Side-chain edits in a minibinder against a Thiotrichales chemoreceptor zinc-binding domain

The target was a chemoreceptor zinc-binding domain-containing protein from Thiotrichales, and the sequence used may represent a single domain of it. The site was a largely helical surface formed by stretches near the two ends of the chain.

Target sequence: MPNKAFFLMRLNEHIQYLKKIEATLAGKEDFQGSSHYDCQLGQWLYGTGIQEVADLQNKQAQQIFNSLFEPHERFHLVTQQLLEKQSTLDKPSIQLAITEMHKLSQILSQQLLALDALAMAKEKNES

Starting binder, 75 residues: MRMSDAFRRKYLRFIDAIERVLAEEAEIQERRAQRDPDDVDPDDDSPTDELLDVLSDVLQAFVRHFRKPFDDDDD

Predicted complex (target, then binder):
């Protein structure tokens, strides 16, 4: 696997963050969360990810990468609201937020897989 | 950069496993979104925690096997 296609590492970073959130909501951990800039996926998005995706020289990959930012920020907003307010929100509101959290996670996961597929296609054509 | 056939097959197995778990989770979330809120049982039939654990295990195995940077130009 070429180093320019590390998008599964980004997916793993997101999933480990989500696991910490889920465990904390279940009362099994005490994870405080972080801003969307400070998590590992966020550090990649606002850091080395910009050049890594540009190096693919693929318009679709650039569009997918650009589309990660909004759902990622919203994921952090929803998860932070859950961590701060789950004890005061009514049960329907908690369930709606959990559903939104999972929906946003699915969007991020699918987009990272799509980037990985484009990187693999470039590798096959360029070899 | 060229990958061995064994490496490529293993990589594609990880991708297939990840896609299957994500598809199953998406189906669960769609069913939950369509249910009457009064009928929701959080412990109903297909807990998201199990799917997340499977996904995490697959991804952790991937990271363990592919930990090194892919600067294998020295081969």
């Amino acid at each position: 696997m070429p180093n320019k296609a590390f998008f599964l590492m980004r997916l793993n970073e997101h999933i480990q963050y989500l696991k910490k959130i889920e465990a904390t909501l279940a009362g099994k951990e005490d994870f405080q969360g972080s801003s969307h800039y400070d998590c590992q996926l966020g550090q990649w998005l606002y850091g080395t990810g910009i050049q890594e995706v540009a190096d693919l020289q693929n318009k679709q990959a650039q569009q997918i990468f650009n589309s990660l930012f909004e759902p990622h920020e919203r994921f952090h907003l929803v998860t932070q609201q859950l961590l701060e307010k789950q004890s005061t929100l009514d049960k329907p509101s908690i369930q709606l937020a959990i559903t939104e959290m999972h929906k946003l996670s699915q969007i991020l996961s699918q987009q990272l897989l799509a980037l990985d597929a484009l990187a693999m296609a470039k590798e096959k054509n360029e070899s | 950069m060229r990958m061995s056939d064994a490496f490529r097959r293993k990589y594609l197995r990880f991708i297939d496993a990840i896609e299957r778990v994500l598809a199953e989770e998406a189906e669960i979330q769609e069913r939950r979104a369509q249910r009457d809120p009064d009928d929701v049982d959080p412990d109903d039939d297909s807990p998201t925690d199990e799917l997340l654990d499977v996904l995490s295990d697959v991804l952790q195995a991937f990271v363990r096997h592919f930990r090194k940077p892919f600067d294998d130009d020295d081969d």

All structures and effects on binding were computed, and none has been tested by experiment. The binder met the site mainly through two helices. The first ran along target H102, Q106, L113, D116 and M120, while the second covered the stretch from target L8 to E22. Each round edited the best design so far, called the baseline, and was compared with it. Edited positions always refer to the binder.

The first round changed L to W at position 22, and the variant was predicted to bind far less strongly than the baseline. Binder L22, in the first helix, had rested against target Q106, S109 and L113, with a backbone hydrogen bond to Q106. The variant could not be placed reliably on the target, which suggested that the indole ring was too large for this space.

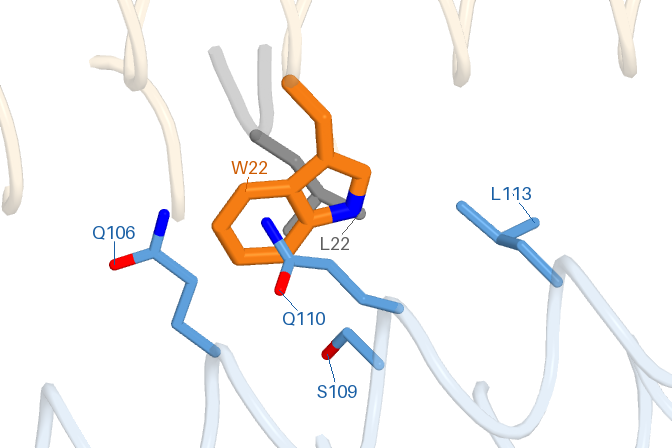
L to W at position 22 beside target Q106, S109, Q110 and L113, with the old side chain in gray, the new one in orange and target residues in blue. Throughout, dashed lines are the polar contacts of just the one model drawn; the text follows the consensus of the predictions, so the two can differ.

Round 2 changed F to W at position 70, with an unfavorable predicted effect on binding. In the binder's C-terminal loop, phenylalanine had lain against target M1 and P2. Tryptophan only grazed P2, and binder L22 lost its contact with target L113. The larger ring apparently fitted the end of the target chain less well.

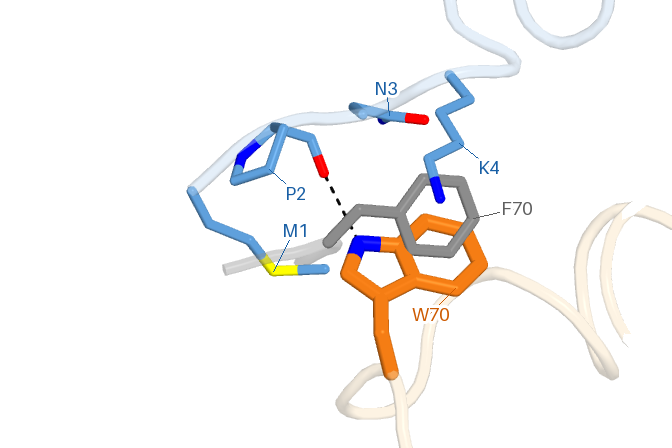
F to W at position 70, superposed, with target M1, P2, N3 and K4.

Round 3 combined L to I at position 22 with L to F at position 55, and the variant was expected to associate much less readily than the baseline. No dependable bound arrangement emerged. Isoleucine branches closer to the backbone than the leucine that had fitted beside target S109 and L113, while phenylalanine added bulk where the second helix met target I15. Either could have disturbed the fit.

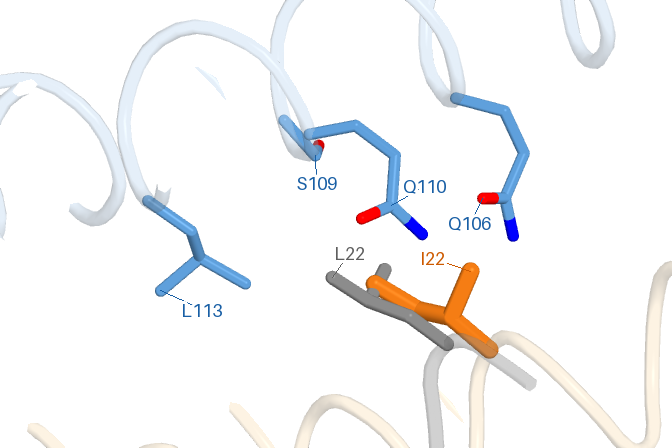
L to I at position 22, superposed, with target Q106, S109, Q110 and L113.

In round 4, I to T at position 15 was evaluated, and the prediction was favorable. Isoleucine in the first helix had touched target L8, whereas threonine touched target L113. Neighboring contacts rearranged, with binder I18 reaching target L8, binder E19 reaching target L113, and binder L22 exchanging target L113 for Q110. Binder L52 lost target E22, and binder Q60 lost its hydrogen bond to target Q16. Threonine made no hydrogen bond to the target, so its smaller size may have let the helix settle more closely. This variant became the baseline.

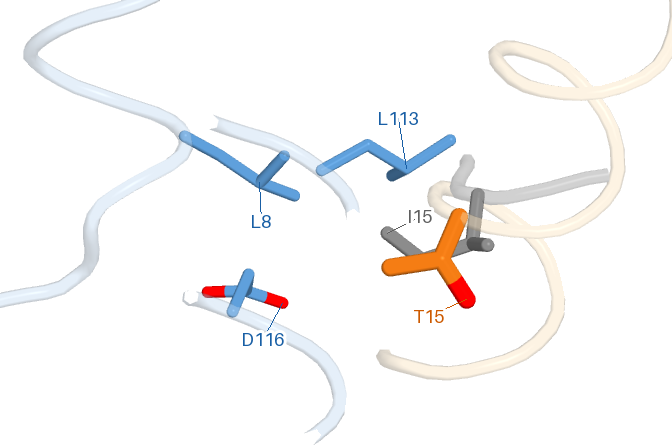
I to T at position 15 with target L8, L113 and D116.

Following E to R at position 25 and Q to I at position 29 in round 5, the modeled complex showed improved binding. Both positions lay in the first helix. Glutamate had only brushed target H102 and Q106, while arginine hydrogen-bonded to H102. Glutamine had contacted H102 alone, while isoleucine also reached target K103 and Q106, whose side-chain carbons can support a nonpolar neighbor. Binder R32 gained hydrogen bonds to target Q95 and T99, and binder R8 reached target M120, although binder F7 and Q60 lost contacts. The round did not separate the two edits, and both were carried into the new baseline.

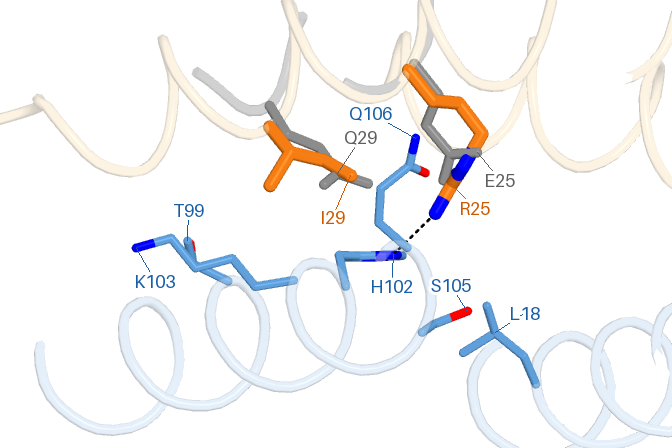
E to R at position 25 and Q to I at position 29 with target T99, H102, K103, S105 and Q106.

Round 6 paired I to S at position 29 with F to M at position 62, and predicted binding was much weaker than for the baseline. The binder shifted on the target. Serine hydrogen-bonded to target Q95, T99 and H102 but gave up the isoleucine's contacts with K103 and Q106. Methionine, in the second helix, still touched target L8 as phenylalanine had. Binder L22 lost its backbone hydrogen bond to target Q106. The new polar contacts evidently did not compensate, although neither edit could be blamed individually.

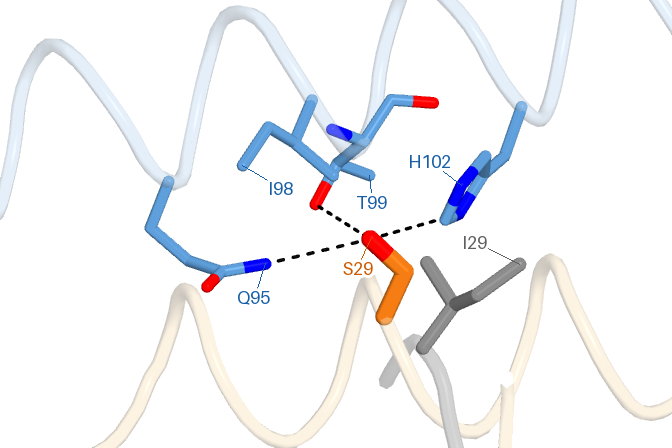
I to S at position 29, superposed, with target Q95, I98, T99 and H102.

Round 7 changed T to A at position 48, with a neutral predicted effect. This threonine in the second helix had been at the margin of target H102, and alanine made no lasting contact. Binder R32 also lost its hydrogen bond to target T99. Both contacts appeared dispensable, and the baseline was retained.

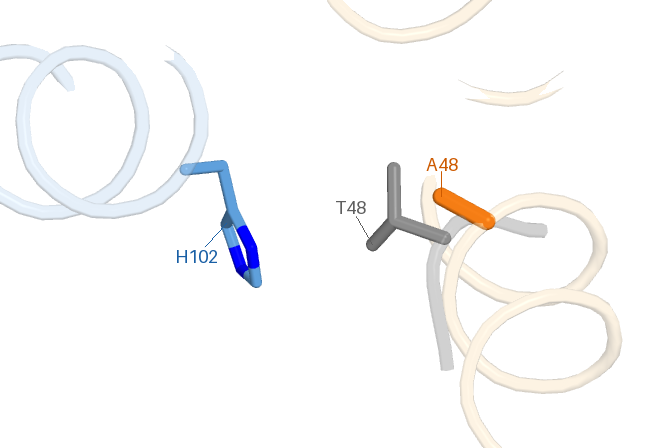
T to A at position 48 with target H102.

With L to N at position 59 in round 8, the binder was expected to associate less readily than the baseline. Leucine in the second helix had sat against target L11, N12 and I15. Asparagine kept none of these contacts, and binder V63 lost target N12. A short polar amide was probably a poor cover for this largely nonpolar patch.

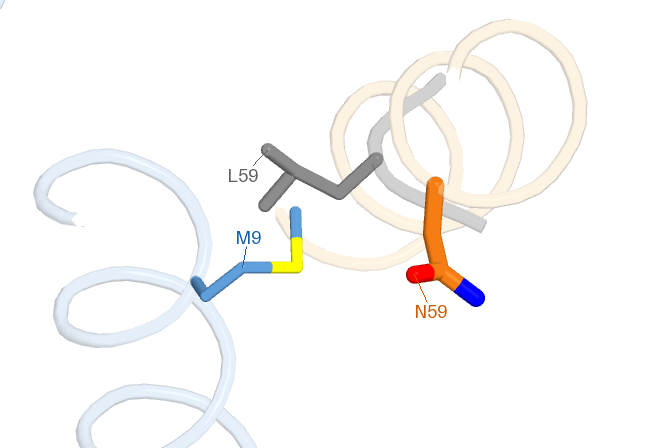
L to N at position 59, superposed, with target M9.

Round 9 evaluated M to S at position 3 together with L to T at position 55, and the prediction was neutral. Serine in the binder's N-terminal loop lost the methionine's contact with target M120. Threonine preserved the leucine's contact with target I15, presumably through its methyl group. Binder R25 moved its hydrogen bond from target H102 to S105. Neither edit was kept.

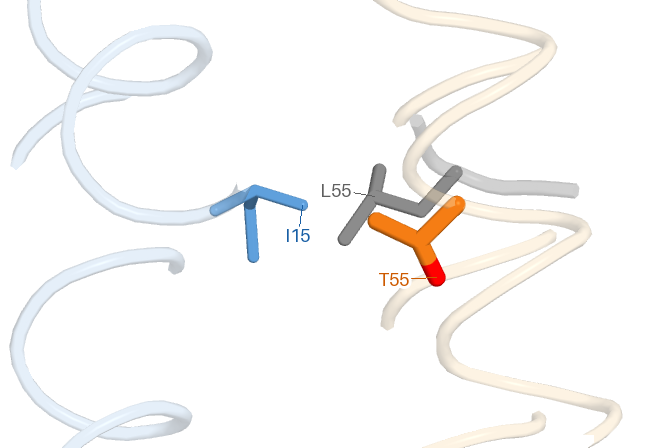
L to T at position 55 with target I15.

After L to M at position 52 in round 10, modeled binding was essentially unchanged. Leucine in the second helix had contacted target I15, L18 and K19. Methionine, also nonpolar and of similar size, retained I15 and L18, which seemed sufficient. The baseline stayed in place.

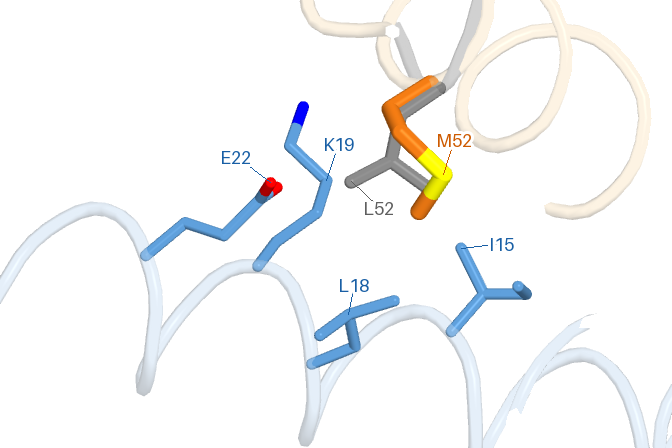
L to M at position 52 with target I15, L18, K19 and E22.

Round 11 changed R to Y at position 8, and the variant was predicted to bind about as strongly as the baseline. Both side chains lay against target M120 and K124 from the first helix, suggesting that the positive charge was not needed. A new salt bridge between binder D5 and target K124 brought no net benefit, and the edit was not adopted.

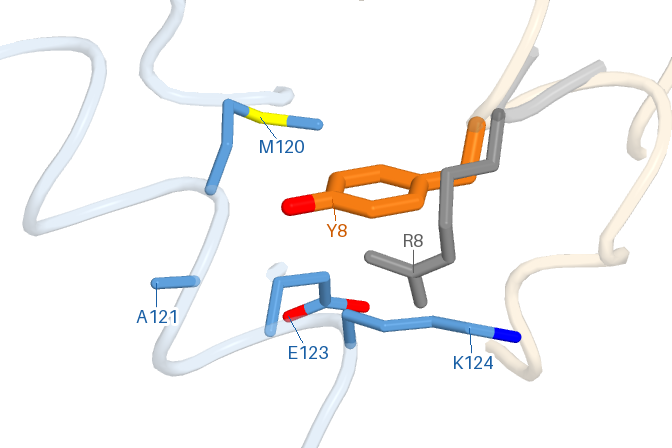
R to Y at position 8 with target M120, A121, E123 and K124.

In round 12, T to A at position 15 had a neutral computed effect and was not kept. Threonine had contacted target L113, whereas alanine only skimmed target L8 and L113, and binder I18 lost L113 as well. Because the hydroxyl group could be removed without penalty, the gain in round 4 more likely came from shedding the bulk of isoleucine.

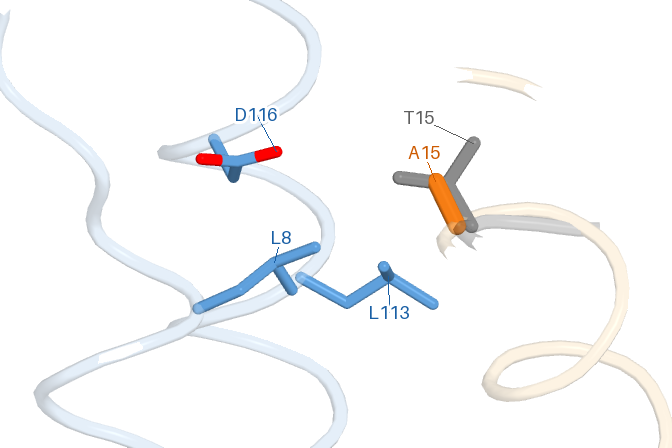
T to A at position 15 with target L8, L113 and D116.

Round 13 changed R to L at position 25, giving a variant expected to associate about as readily as the baseline, which was retained. The arginine's hydrogen bond to target H102 disappeared, and leucine only brushed target Q106. Binder R32 exchanged its hydrogen bond to target Q95 for one to H102, possibly compensating. Arginine was therefore not essential to the gain in round 5, which may have come from isoleucine at position 29, from removing the glutamate, or from both.

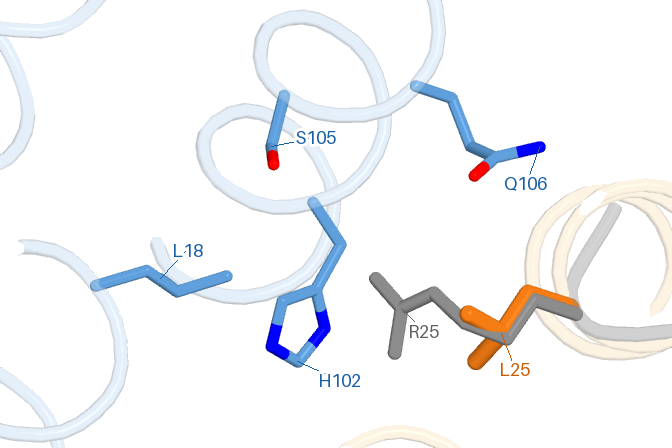
R to L at position 25 with target L18, H102, S105 and Q106.

Round 14 evaluated L to Y at position 59, and the prediction was neutral. The contacts moved from target L11, N12 and I15 to L8, M9 and N12, while binder V63 lost target M9. Unlike asparagine, tyrosine still covered nonpolar target surface, which probably explained why it was tolerated. The baseline kept leucine.

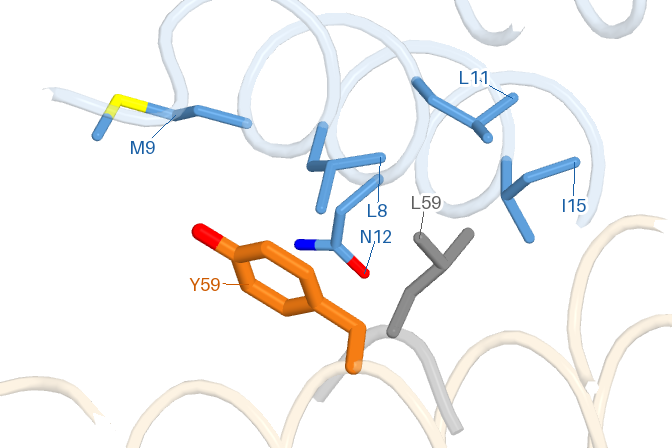
L to Y at position 59 with target L8, M9, L11, N12 and I15.

Following M to F at position 3 in round 15, the complex showed about the same predicted binding. Phenylalanine kept the methionine's contact with target M120 and added target K4 and E123. Together with the serine variant, this suggested that contacts from this loop position mattered little. The edit was not carried forward.

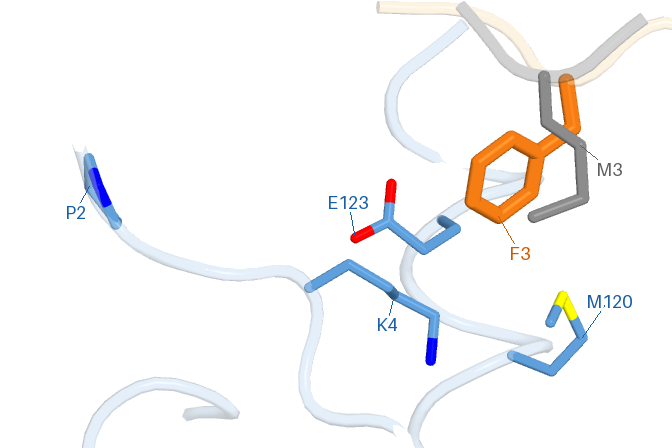
M to F at position 3 with target P2, K4, M120 and E123.

Round 16 changed R to A at position 2, and predicted binding was about as strong as for the baseline. Arginine had touched S127, the target's last residue, and alanine had no persistent partner. A contact between two chain ends, both probably mobile, would be expected to contribute little. The baseline was unchanged.

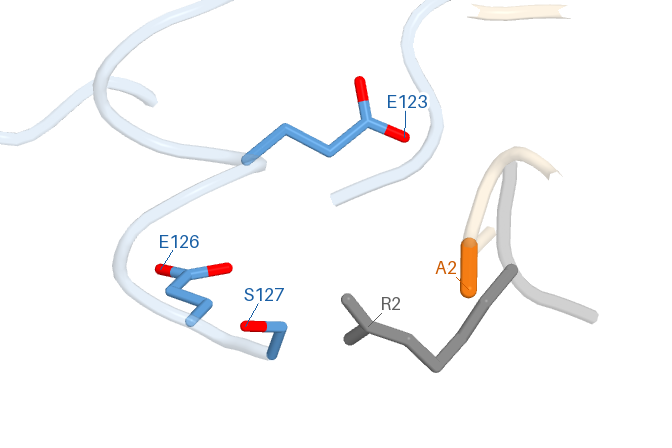
R to A at position 2 with target E123, E126 and S127.

Round 17 combined R to L at position 25 with D to W at position 53, and the predicted effect was strongly unfavorable. Binder D53, in the second helix, had formed a salt bridge with target K19. In the variant the binder was displaced, with tryptophan against target M120 and K124, far from that lysine, and leucine making no stable contact in place of the bond to target H102. Since the leucine edit alone had been neutral, the likely cause was the replacement of a charge partner by a bulky ring, alone or in this combination.

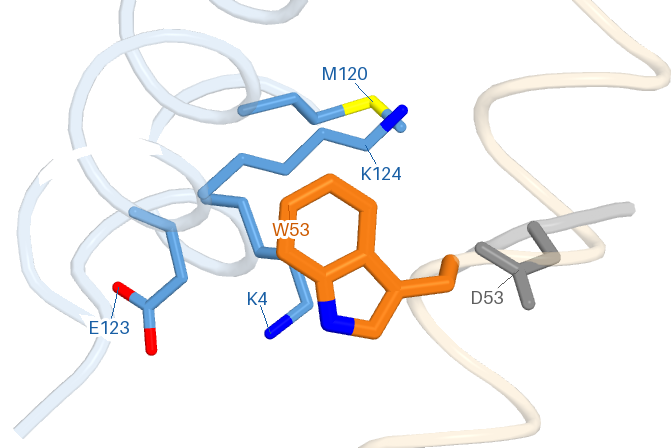
D to W at position 53, superposed, with target K4, M120, E123 and K124.

In round 18, D to R at position 49 and L to A at position 55 gave a variant expected to associate less readily than the baseline. Aspartate in the second helix had been close to the like charge of target E22, but arginine only grazed that residue and formed no salt bridge. Alanine lost the contact with target I15 that leucine and threonine had both made, and binder L22 lost target S109 and Q110. The missing nonpolar contact was a plausible cause, although the edits were not tested separately.

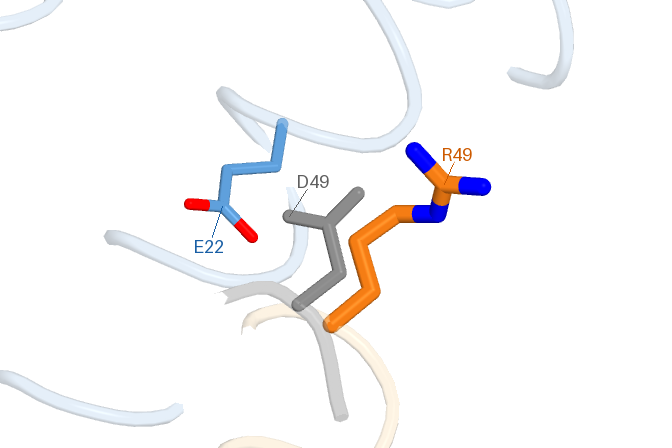
D to R at position 49 with target E22.

Round 19 evaluated L to R at position 52 with L to Y at position 59, and the prediction was strongly unfavorable. The model gave no reliable placement of the binder. The two leucines had together covered target L11, N12, I15, L18 and K19. Tyrosine alone had been tolerated, so suspicion fell mainly on arginine, which would bring a positive charge onto nonpolar I15 and L18 and close to K19.

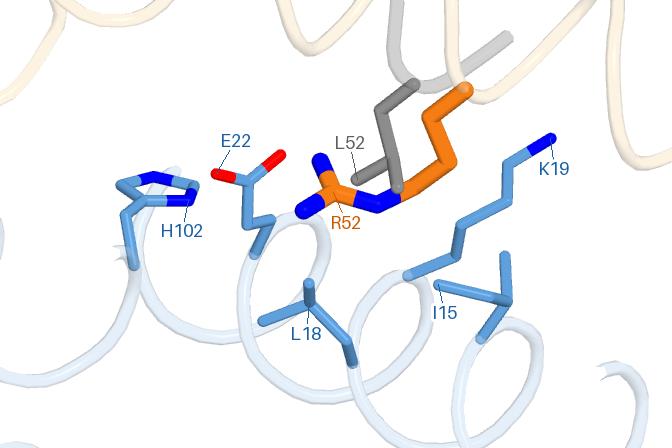
L to R at position 52, superposed, with target I15, L18, K19, E22 and H102.

The best design overall was the baseline from round 5, carrying I to T at position 15, E to R at position 25 and Q to I at position 29. It was predicted to bind far better than the starting binder, and its interface was modeled with confidence.

Final binder: MRMSDAFRRKYLRFTDAIERVLAERAEIIERRAQRDPDDVDPDDDSPTDELLDVLSDVLQAFVRHFRKPFDDDDD

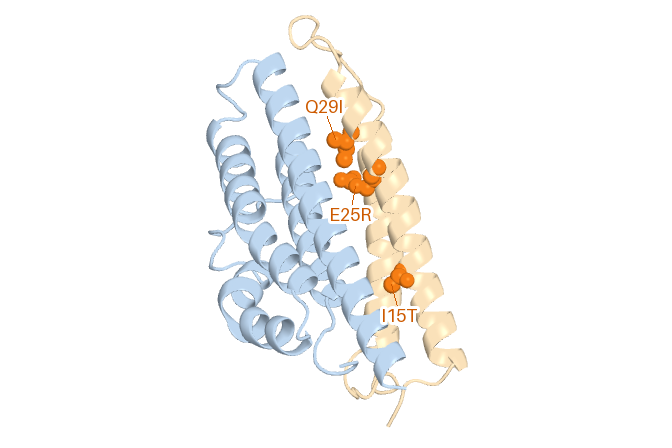
The whole final complex, with the target in pale blue, the binder in pale orange and side chains that differ from the start as orange spheres.

Taken together, the predictions favored largely nonpolar coverage of target L8, L11, I15 and L18 by the binder's second helix. Position 52 suited leucine or methionine, position 59 leucine or tyrosine, and position 55 a medium-sized residue able to reach target I15. Aspartate at position 53, paired with target K19, appeared worth preserving. On the first helix, the predictions favored a small residue at position 15, leucine at position 22 beside target Q106, S109 and Q110, and probably isoleucine at position 29 against target H102, K103 and Q106. Binder Y11, hydrogen-bonded to target D116, and binder V63, against target M9 and N12, belonged to both the starting and final interfaces but were never edited. Positions 2, 3, 8, 25 and 48 tolerated the replacements tried without gaining over the best design.

The predictions argued against tryptophan at positions 22 and 70, asparagine at position 59 and, on the evidence of paired edits, arginine at position 52 and tryptophan at position 53. Overall, they favored side chains sized to let both helices sit against the target, and gave no clear reward for extra contacts at the edge of the site.